# Antibody substitutions against Maeo_1037

How does an antibody grip a surface where greasy leucines lie among charged lysines and glutamates? It has to cover the hydrocarbon while leaving the charges and exposed backbone with water or a polar partner. That is the problem at this site on the UPF0179 protein Maeo_1037 from Methanococcus aeolicus.

Target sequence: MDKRITLIGSKIAKTGNEFIYCGVLEECSECRFKKICHDGLIVGKRYRIVSVRSAKHPCIAYGDGVKVIEVEPSNNFTILIESKKALEGLTLSHSDIQCNNILCKYYNLCHSEGMPEKYKIMELHEKIKCPKGNSLIKATVSTIN

Starting antibody Fv: VH: QVQLQESGPGLVKPSQTLSLTCTVSGYSFSSGYLWHWIRQHPGKGLEWIGSIFYEGTTYYNPSLKSLVTISADTSKNQFSLKLSSVTAADTAVYYCARDWDEGDHPYYMDVWGQGTTVTVSS VL: DIQMTQSPSSVSASVGDRVTITCRASQGIRTWLAWYQQKPGKAPEPLIYEASTLQSGVPSRFSGSGSGTDFTLTISSLQPEDFATYYCQQAISFPPTFGQGTKLEIK

Predicted starting complex, target first:
């Protein structure tokens, strides 16, 4: 029971894209598609698009309309972690990087909201040159539950 | 000039706990980032046992996870290995090592102890 | 676990010879590989980090190359002190793993 049908904005409806389900919008309260869009999705949970149907449907929240998609749960995030702690397959405890530069182009990768207390490193990517001199590496991580 | 020295009993009986201590000299344990235990079986290669970060977090080889404990005593500049329920398969030379502090990437060992032989025998 | 396989298991060579030792990983490790030298009765010592970066104090006759799954250690002109066992080690994936070693003997 991993795959579900929902709708998402046409511009982001591409196989392989991921999103976090944020719940029912006030604009959706009277929408005829409300049930199909929202039933079975868990607020705060990440989903991956596994297929996209071509037909567009009107949506008050998405100006270019929406497309029907199949999704499955995804526990994977891309974040920055200390490179000195990084091996693929290792489980780390979450700790925030000490940096308050909200204008940094890497800010969201350093300060991922909703990170669980522990995560497993699935794949290491490129090292990043932090403006503050932190030794960081980009990684795909998975939540442990 | 940093030096690491392993110490502990050379002979351990099956089912007992192997206990080793690594003493760090010429360098502060707290100045290092990551510290390792590695063993070398007779006639075989090297096996990573586990590691301890400077702040106390530990990681163990999954094949040994329930049997191994690594701890540190920073006031004595030491870190220790305990391996429970040993068998003859645990007979090896045991090394402690420092992670390469100047590198960007962990698990490269730059300084090794001289090694201590542990025999598990009835 | 990533298996590291070295070839040959042993090699006999003379002083002045060029020797190449190979290391193969069971899956891609990019360039995150180290080489160690171990003399009889001694602990391993680092030679090369990151597949090709020589450790400080290592003679320039040692060189490393490779990426992905296939790596080599080359000694361009053997010296008497180079007769030892050589190990590769991957540092990309938990747990870190070593090759089984290559023993370099005097001919």
């Amino acid at each position: 029971m991993d795959k579900r049908i929902t709708l998402i904005g046409s511009k982001i409806a591409k196989t392989g894209n991921e999103f976090i389900y944020c719940g029912v919008l006030e604009e959706c309260s009277e929408c005829r598609f409300k049930k199909i869009c929202h039933d079975g999705l868990i607020v705060g949970k990440r989903y991956r698009i596994v297929s996209v149907r071509s037909a567009k449907h009107p949506c008050i929240a998405y100006g270019d309309g929406v497309k029907v998609i199949e999704v499955e749960p995804s526990n994977n995030f891309t974040i920055l972690i200390e490179s000195k702690k990084a091996l693929e397959g290792l489980t780390l405890s979450h700790s925030d990087i000490q940096c308050n530069n909200i204008l940094c182009k890497y800010y969201n990768l350093c300060h991922s909201e909703g990170m669980p207390e522990k995560y497993k490193i699935m794949e290491l990517h490129e090292k990043i040159k932090c403006p503050k001199g932190n030794s960081l590496i980009k990684a795909t991580v998975s939540t442990i539950n | 000039q940093v030096q690491l020295q392993e110490s502990g009993p050379g002979l351990v009986k099956p089912s007992q706990t192997l206990s080793l201590t690594c003493t760090v000299s010429g360098y502060s344990f707290s100045s290092g980032y990551l510290w390792h235990w590695i063993r070398q079986h007779p006639g075989k290669g090297l096996e990573w046992i586990g590691s301890i970060f400077y702040e106390g977090t530990t990681y163990y080889n999954p094949s040994l996870k329930s049997l191994v404990t690594i701890s540190a005593d920073t006031s004595k500049n030491q870190f220790s290995l305990k391996l429970s329920s040993v068998t003859a398969a645990d007979t090896a030379v045991y090394y402690c090592a420092r992670d390469w502090d100047e590198g960007d990437h962990p698990y490269y060992m730059d300084v090794w102890g001289q090694g201590t032989t542990v025999t598990v025998s009835s | 676990d990533i298996q590291m396989t070295q070839s040959p298991s042993s090699v006999s060579a003379s002083v002045g010879d060029r020797v190449t030792i190979t290391c193969r990983a069971s899956q891609g490790i990019r360039t995150w590989l180290a080489w160690y030298q171990q003399k009889p009765g001694k602990a391993p010592e680092p030679l090369i980090y990151e597949a090709s970066t020589l450790q400080s104090g290592v003679p320039s006759r040692f060189s490393g190359s490779g990426s992905g799954t296939d790596f080599t250690l080359t000694i361009s002109s053997l010296q008497p002190e180079d007769f030892a066992t050589y190990y590769c080690q991957q540092a990309i994936s938990f747990p870190p793993t070593f090759g089984q070693g290559t023993k370099l003997e005097i001919k």

All structures and outcomes here are computed rather than measured, and real binding may differ. The prefixes H: and L: mark the antibody's heavy and light chains, and target residues have none. Numbering is sequential along each chain.

## H:P106->N

H:P106, in CDR-H3, rests against K84. If we make it asparagine, do we lose affinity?

Yes, predicted affinity falls, and the starting design remains the incumbent, the best so far. The variant cannot be placed reliably on the target, so contacts offer no explanation. Proline's rigid ring may help shape the loop.

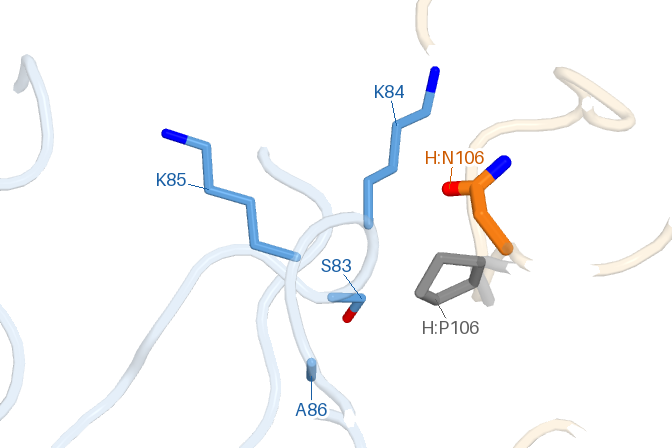
H:P106->N is shown with the old side chain gray, the new one orange, and target residues S83, K84, K85 and A86 blue. Each close-up shows one of several predicted models, with close polar atoms joined by dashes; only those that persist from model to model count as bonds in the text.

## H:L34->Y

H:L34, in CDR-H1, makes no consistent contact with the target. Does the tyrosine variant retain less affinity than the incumbent?

No, it is predicted to hold far more, and it becomes the incumbent. H:Y34 hydrogen-bonds to the K85 backbone and lies against K85 and L90. Nearby, H:Y33 gains a hydrogen bond to E82, although H:D104 loses one to S83. Tyrosine probably spans a gap that leucine cannot, supplying both a packing surface and a polar tip.

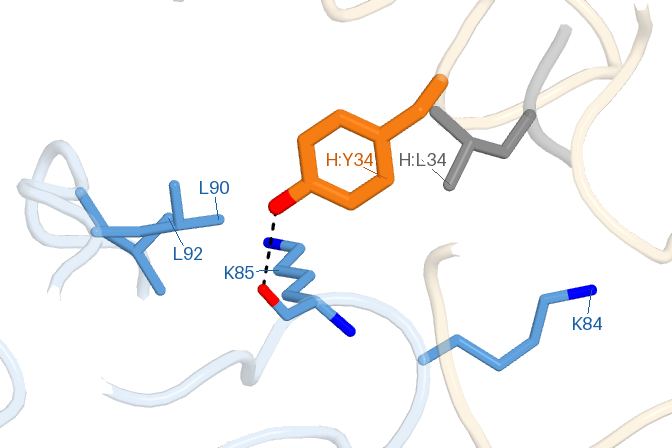
H:L34->Y is shown beside K84, K85, L90 and L92.

## H:P106->Y

H:P106 now nestles against K84, A86 and L87. What does tyrosine here do to binding?

It greatly weakens predicted binding, so proline stays. The antibody adopts a different pose, with H:Y106 lying along A55, K56, H57 and P58 and hydrogen-bonding to the backbone of the first two. The original niche may be too tight for so large a ring.

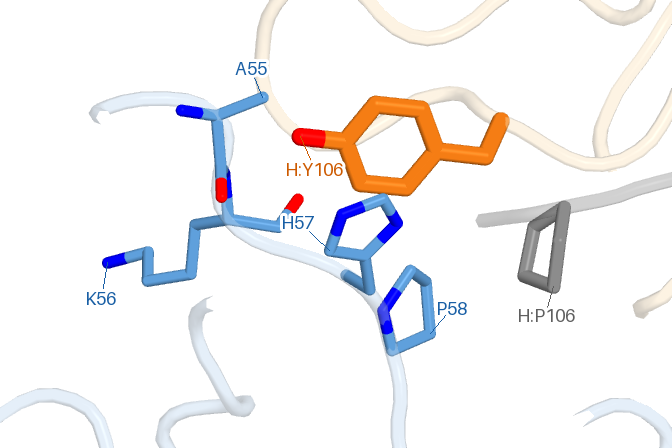
H:P106->Y is shown near A55, K56, H57 and P58, with the old binder laid onto the new pose.

## H:Y33->Q

H:Y33, in CDR-H1, hydrogen-bonds to E82 and presses against E82, K84 and K85. Does glutamine improve recognition of the target?

No, modelled recognition worsens sharply, and tyrosine is kept. No trustworthy pose emerges. Glutamine can form hydrogen bonds too, so the missing feature is plausibly the broad ring that supports the lysines' hydrocarbon stems.

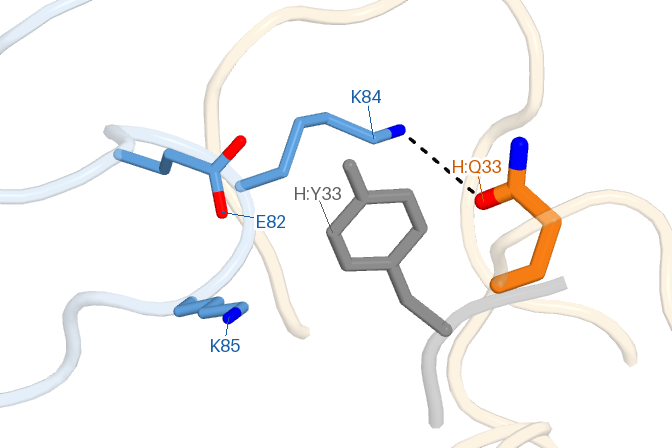
H:Y33->Q appears with E82, K84 and K85.

## H:T57->S

H:T57, in CDR-H2, only grazes S93. If we trim it to serine, do we lose affinity?

No, predicted affinity is about the same, and the incumbent stands. Serine also grazes S93, suggesting that threonine's methyl group contributes little. A salt bridge between L:E50 and K127 disappears without evident cost.

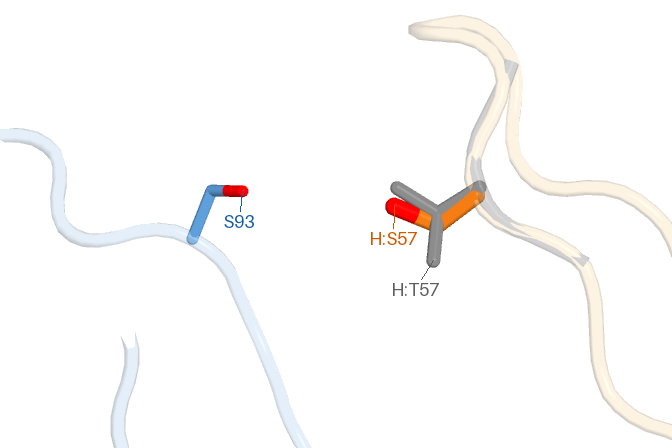
H:T57->S is shown next to S93.

## H:Y59->M

H:Y59, in CDR-H2, leans on L90 and hydrogen-bonds to the T91 backbone. Does the methionine variant retain less affinity than the incumbent?

Yes, it is expected to retain far less, and it is dropped. Its placement is too uncertain to read contacts from. Methionine is hydrophobic but has neither a flat ring nor a hydroxyl, and either loss could matter.

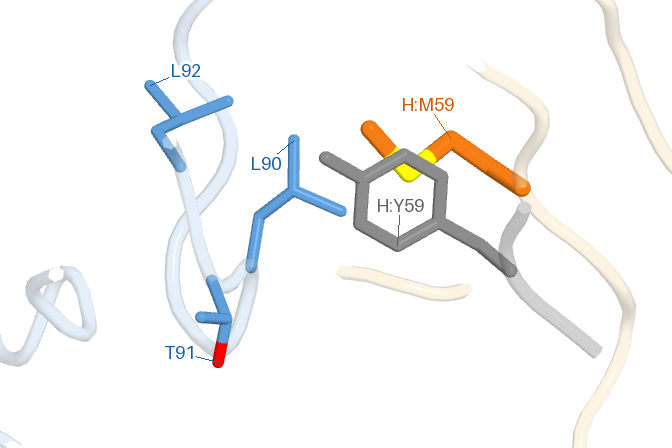
H:Y59->M appears beside L90, T91 and L92.

## H:T57->N

The incumbent still has H:T57 in faint contact with S93. What does asparagine do to binding?

Nothing notable; computed binding holds steady, and threonine stays. Asparagine brushes T91 and S93, apparently without engaging either firmly. Elsewhere, H:D104 regains its backbone hydrogen bond with S83, while the bridge from L:E50 to K127 is lost.

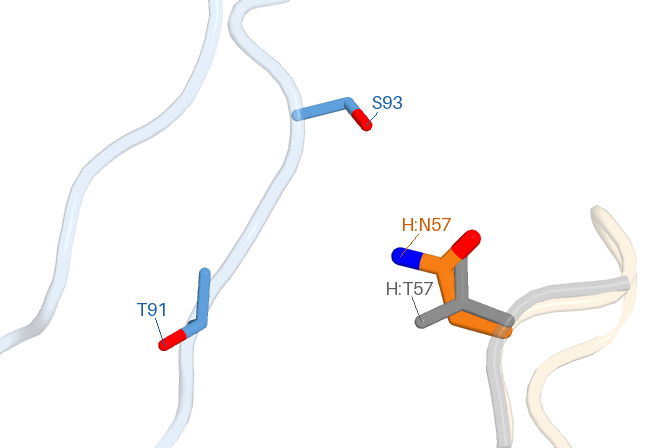
H:T57->N is shown with T91 and S93.

## H:T57->D

Does replacing that same threonine, at the fringe of S93, with aspartate improve recognition?

Yes, predicted recognition improves, and this variant becomes the incumbent. H:D57 forms a hydrogen bond to S93, perhaps because a carboxylate is a stronger acceptor than the neutral side chains. The L:E50 bridge to K127 is lost, as it is with serine and asparagine, so that loss does not explain the difference.

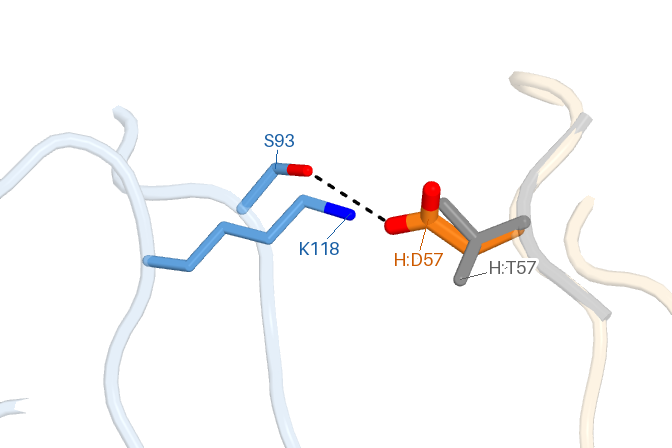
H:T57->D appears with S93 and K118.

## L:R30->H

L:R30, in CDR-L1, hydrogen-bonds to the backbone of target residues L124 and H125. If we make it histidine, do we lose affinity?

Yes, modelled affinity falls, so arginine remains. Histidine makes no lasting contact with the target. It is probably too short to reach the backbone carbonyls available to arginine.

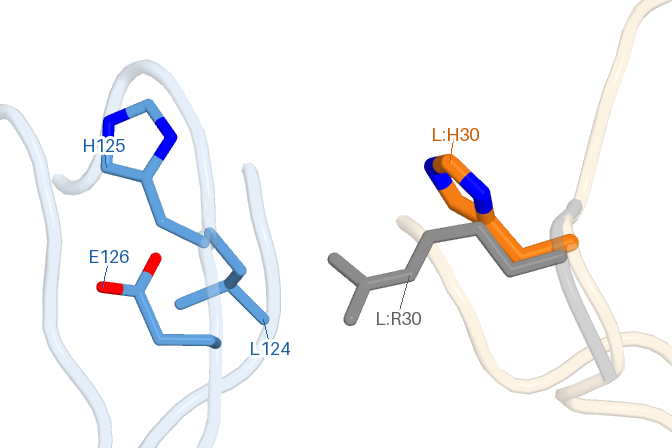
L:R30->H is shown near target residues L124, H125 and E126.

## L:I92->E

In the incumbent, L:I92 of CDR-L3 only skims L87 and E88. Does the glutamate variant retain less affinity?

Yes, it is predicted to retain less, and it is set aside. L:E92 puts a negative charge close to E88, making repulsion the likely cause. L:R30 also shifts, gaining a salt bridge to E88 and losing its hydrogen bond to the target's H125.

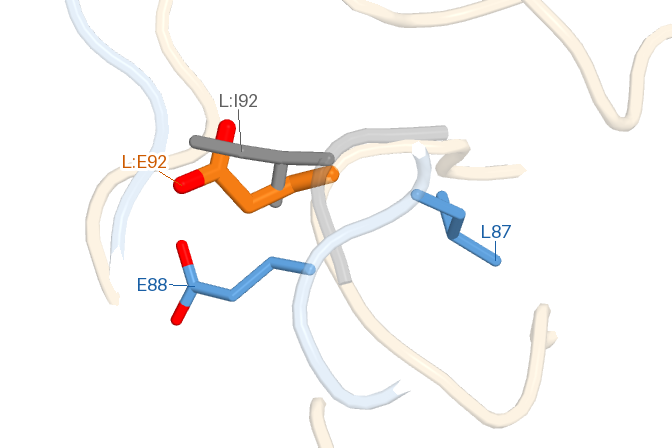
L:I92->E appears beside L87 and E88.

## L:I92->L

With L:I92 still lightly touching L87 and E88, what does its isomer leucine do to binding?

Very little; expected binding holds steady, and the incumbent is unchanged. Leucine settles against E88, and their backbones share a hydrogen bond. These added contacts bring no clear benefit, possibly because they leave the glutamate's charge unanswered.

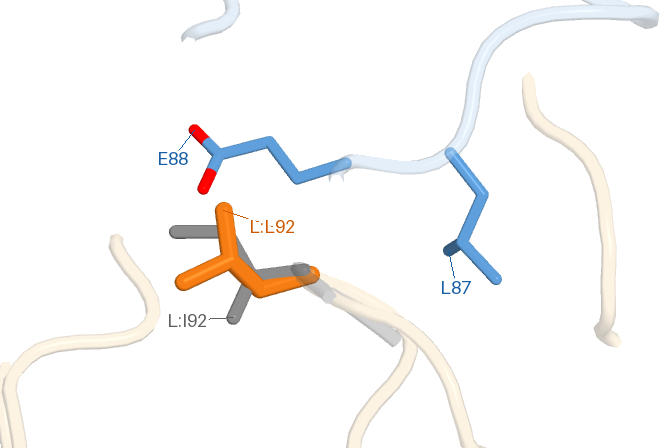
L:I92->L is shown with L87 and E88.

## L:I92->R

Does exchanging L:I92, with its marginal hold on L87 and E88, for arginine improve recognition?

Yes, computed recognition improves slightly, and arginine joins the incumbent. L:R92 forms a salt bridge with E88. Charge would account for the order at this position: negative is worse, neutral is level and positive is a little better. The cost of drawing charged groups out of water may limit the gain.

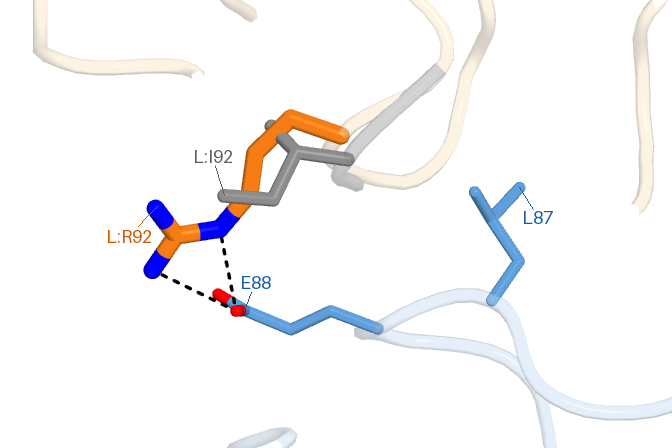
L:I92->R appears next to L87 and E88.

## H:D57->S

H:D57 hydrogen-bonds to S93. If we change it to serine, do we lose affinity?

No, predicted affinity is roughly kept, though the incumbent retains aspartate. Serine makes only glancing contact with S93, while L:R30 gains packing against the target's H125. The contacts do not clearly explain why serine matches threonine earlier and aspartate here, so the S93 hydrogen bond deserves only cautious credit.

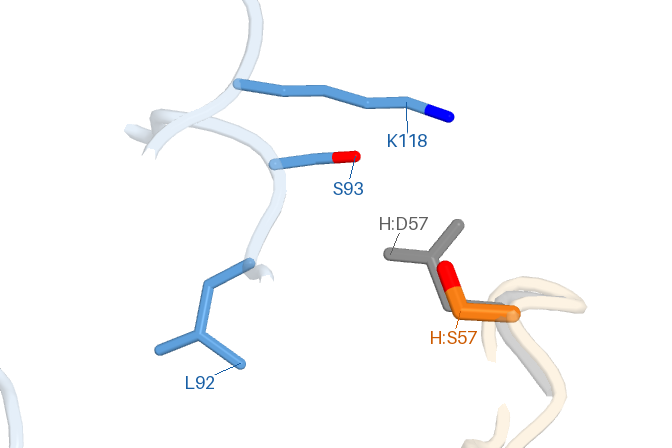
H:D57->S is shown with L92, S93 and K118 of the target.

## H:D101->E

H:D101, in CDR-H3, makes a backbone hydrogen bond to K84. Does the glutamate variant retain less affinity than the incumbent?

No, it is modelled to retain about the same, and aspartate stays. The bond persists, and H:W100 adds its own backbone hydrogen bond to K84. A main-chain contact presumably cares little about a small change in side-chain length.

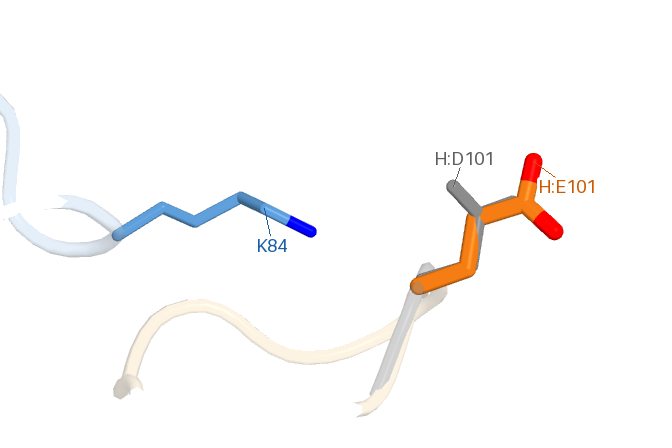
H:D101->E appears beside K84.

## H:L34->Y + H:T57->D + L:I92->R

The best design overall carries these three substitutions and is predicted to bind far better than the start, with moderate confidence in its modelled interface.

Final sequence: VH: QVQLQESGPGLVKPSQTLSLTCTVSGYSFSSGYYWHWIRQHPGKGLEWIGSIFYEGDTYYNPSLKSLVTISADTSKNQFSLKLSSVTAADTAVYYCARDWDEGDHPYYMDVWGQGTTVTVSS VL: DIQMTQSPSSVSASVGDRVTITCRASQGIRTWLAWYQQKPGKAPEPLIYEASTLQSGVPSRFSGSGSGTDFTLTISSLQPEDFATYYCQQARSFPPTFGQGTKLEIK

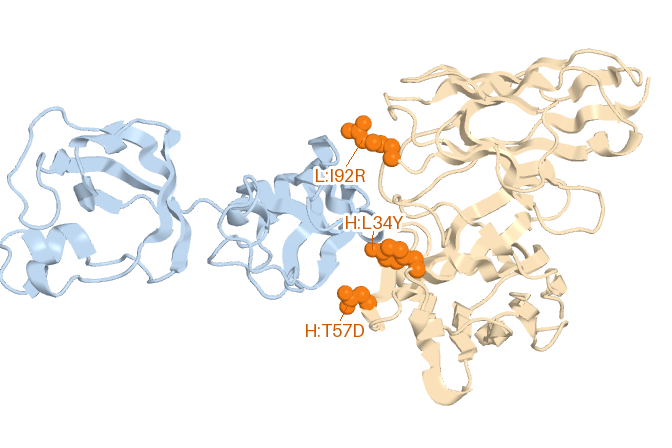
The whole complex shows the target in pale blue and the antibody in pale orange, with H:L34->Y + H:T57->D + L:I92->R as orange spheres.

So what does this target want from a binder?

The predictions chiefly favor tyrosines at H:33, H:34 and H:59, each combining packing with a hydrogen bond along the stretch from E82 to T91. They also favor compact proline at H:106 and a long hydrogen-bond donor, arginine, at L:30. H:F53, H:Y107, L:W32 and L:F94 add aromatic packing, though no variant tests them.

The finer preferences are a positive charge at L:92, facing E88, and a small polar residue at H:57, where aspartate beats threonine but is not clearly ahead of serine. Either acidic residue suits H:101. The predictions argue against giving up the tyrosine rings, putting asparagine or bulky tyrosine at H:106, shortening L:R30 to histidine, or placing a negative charge beside E88.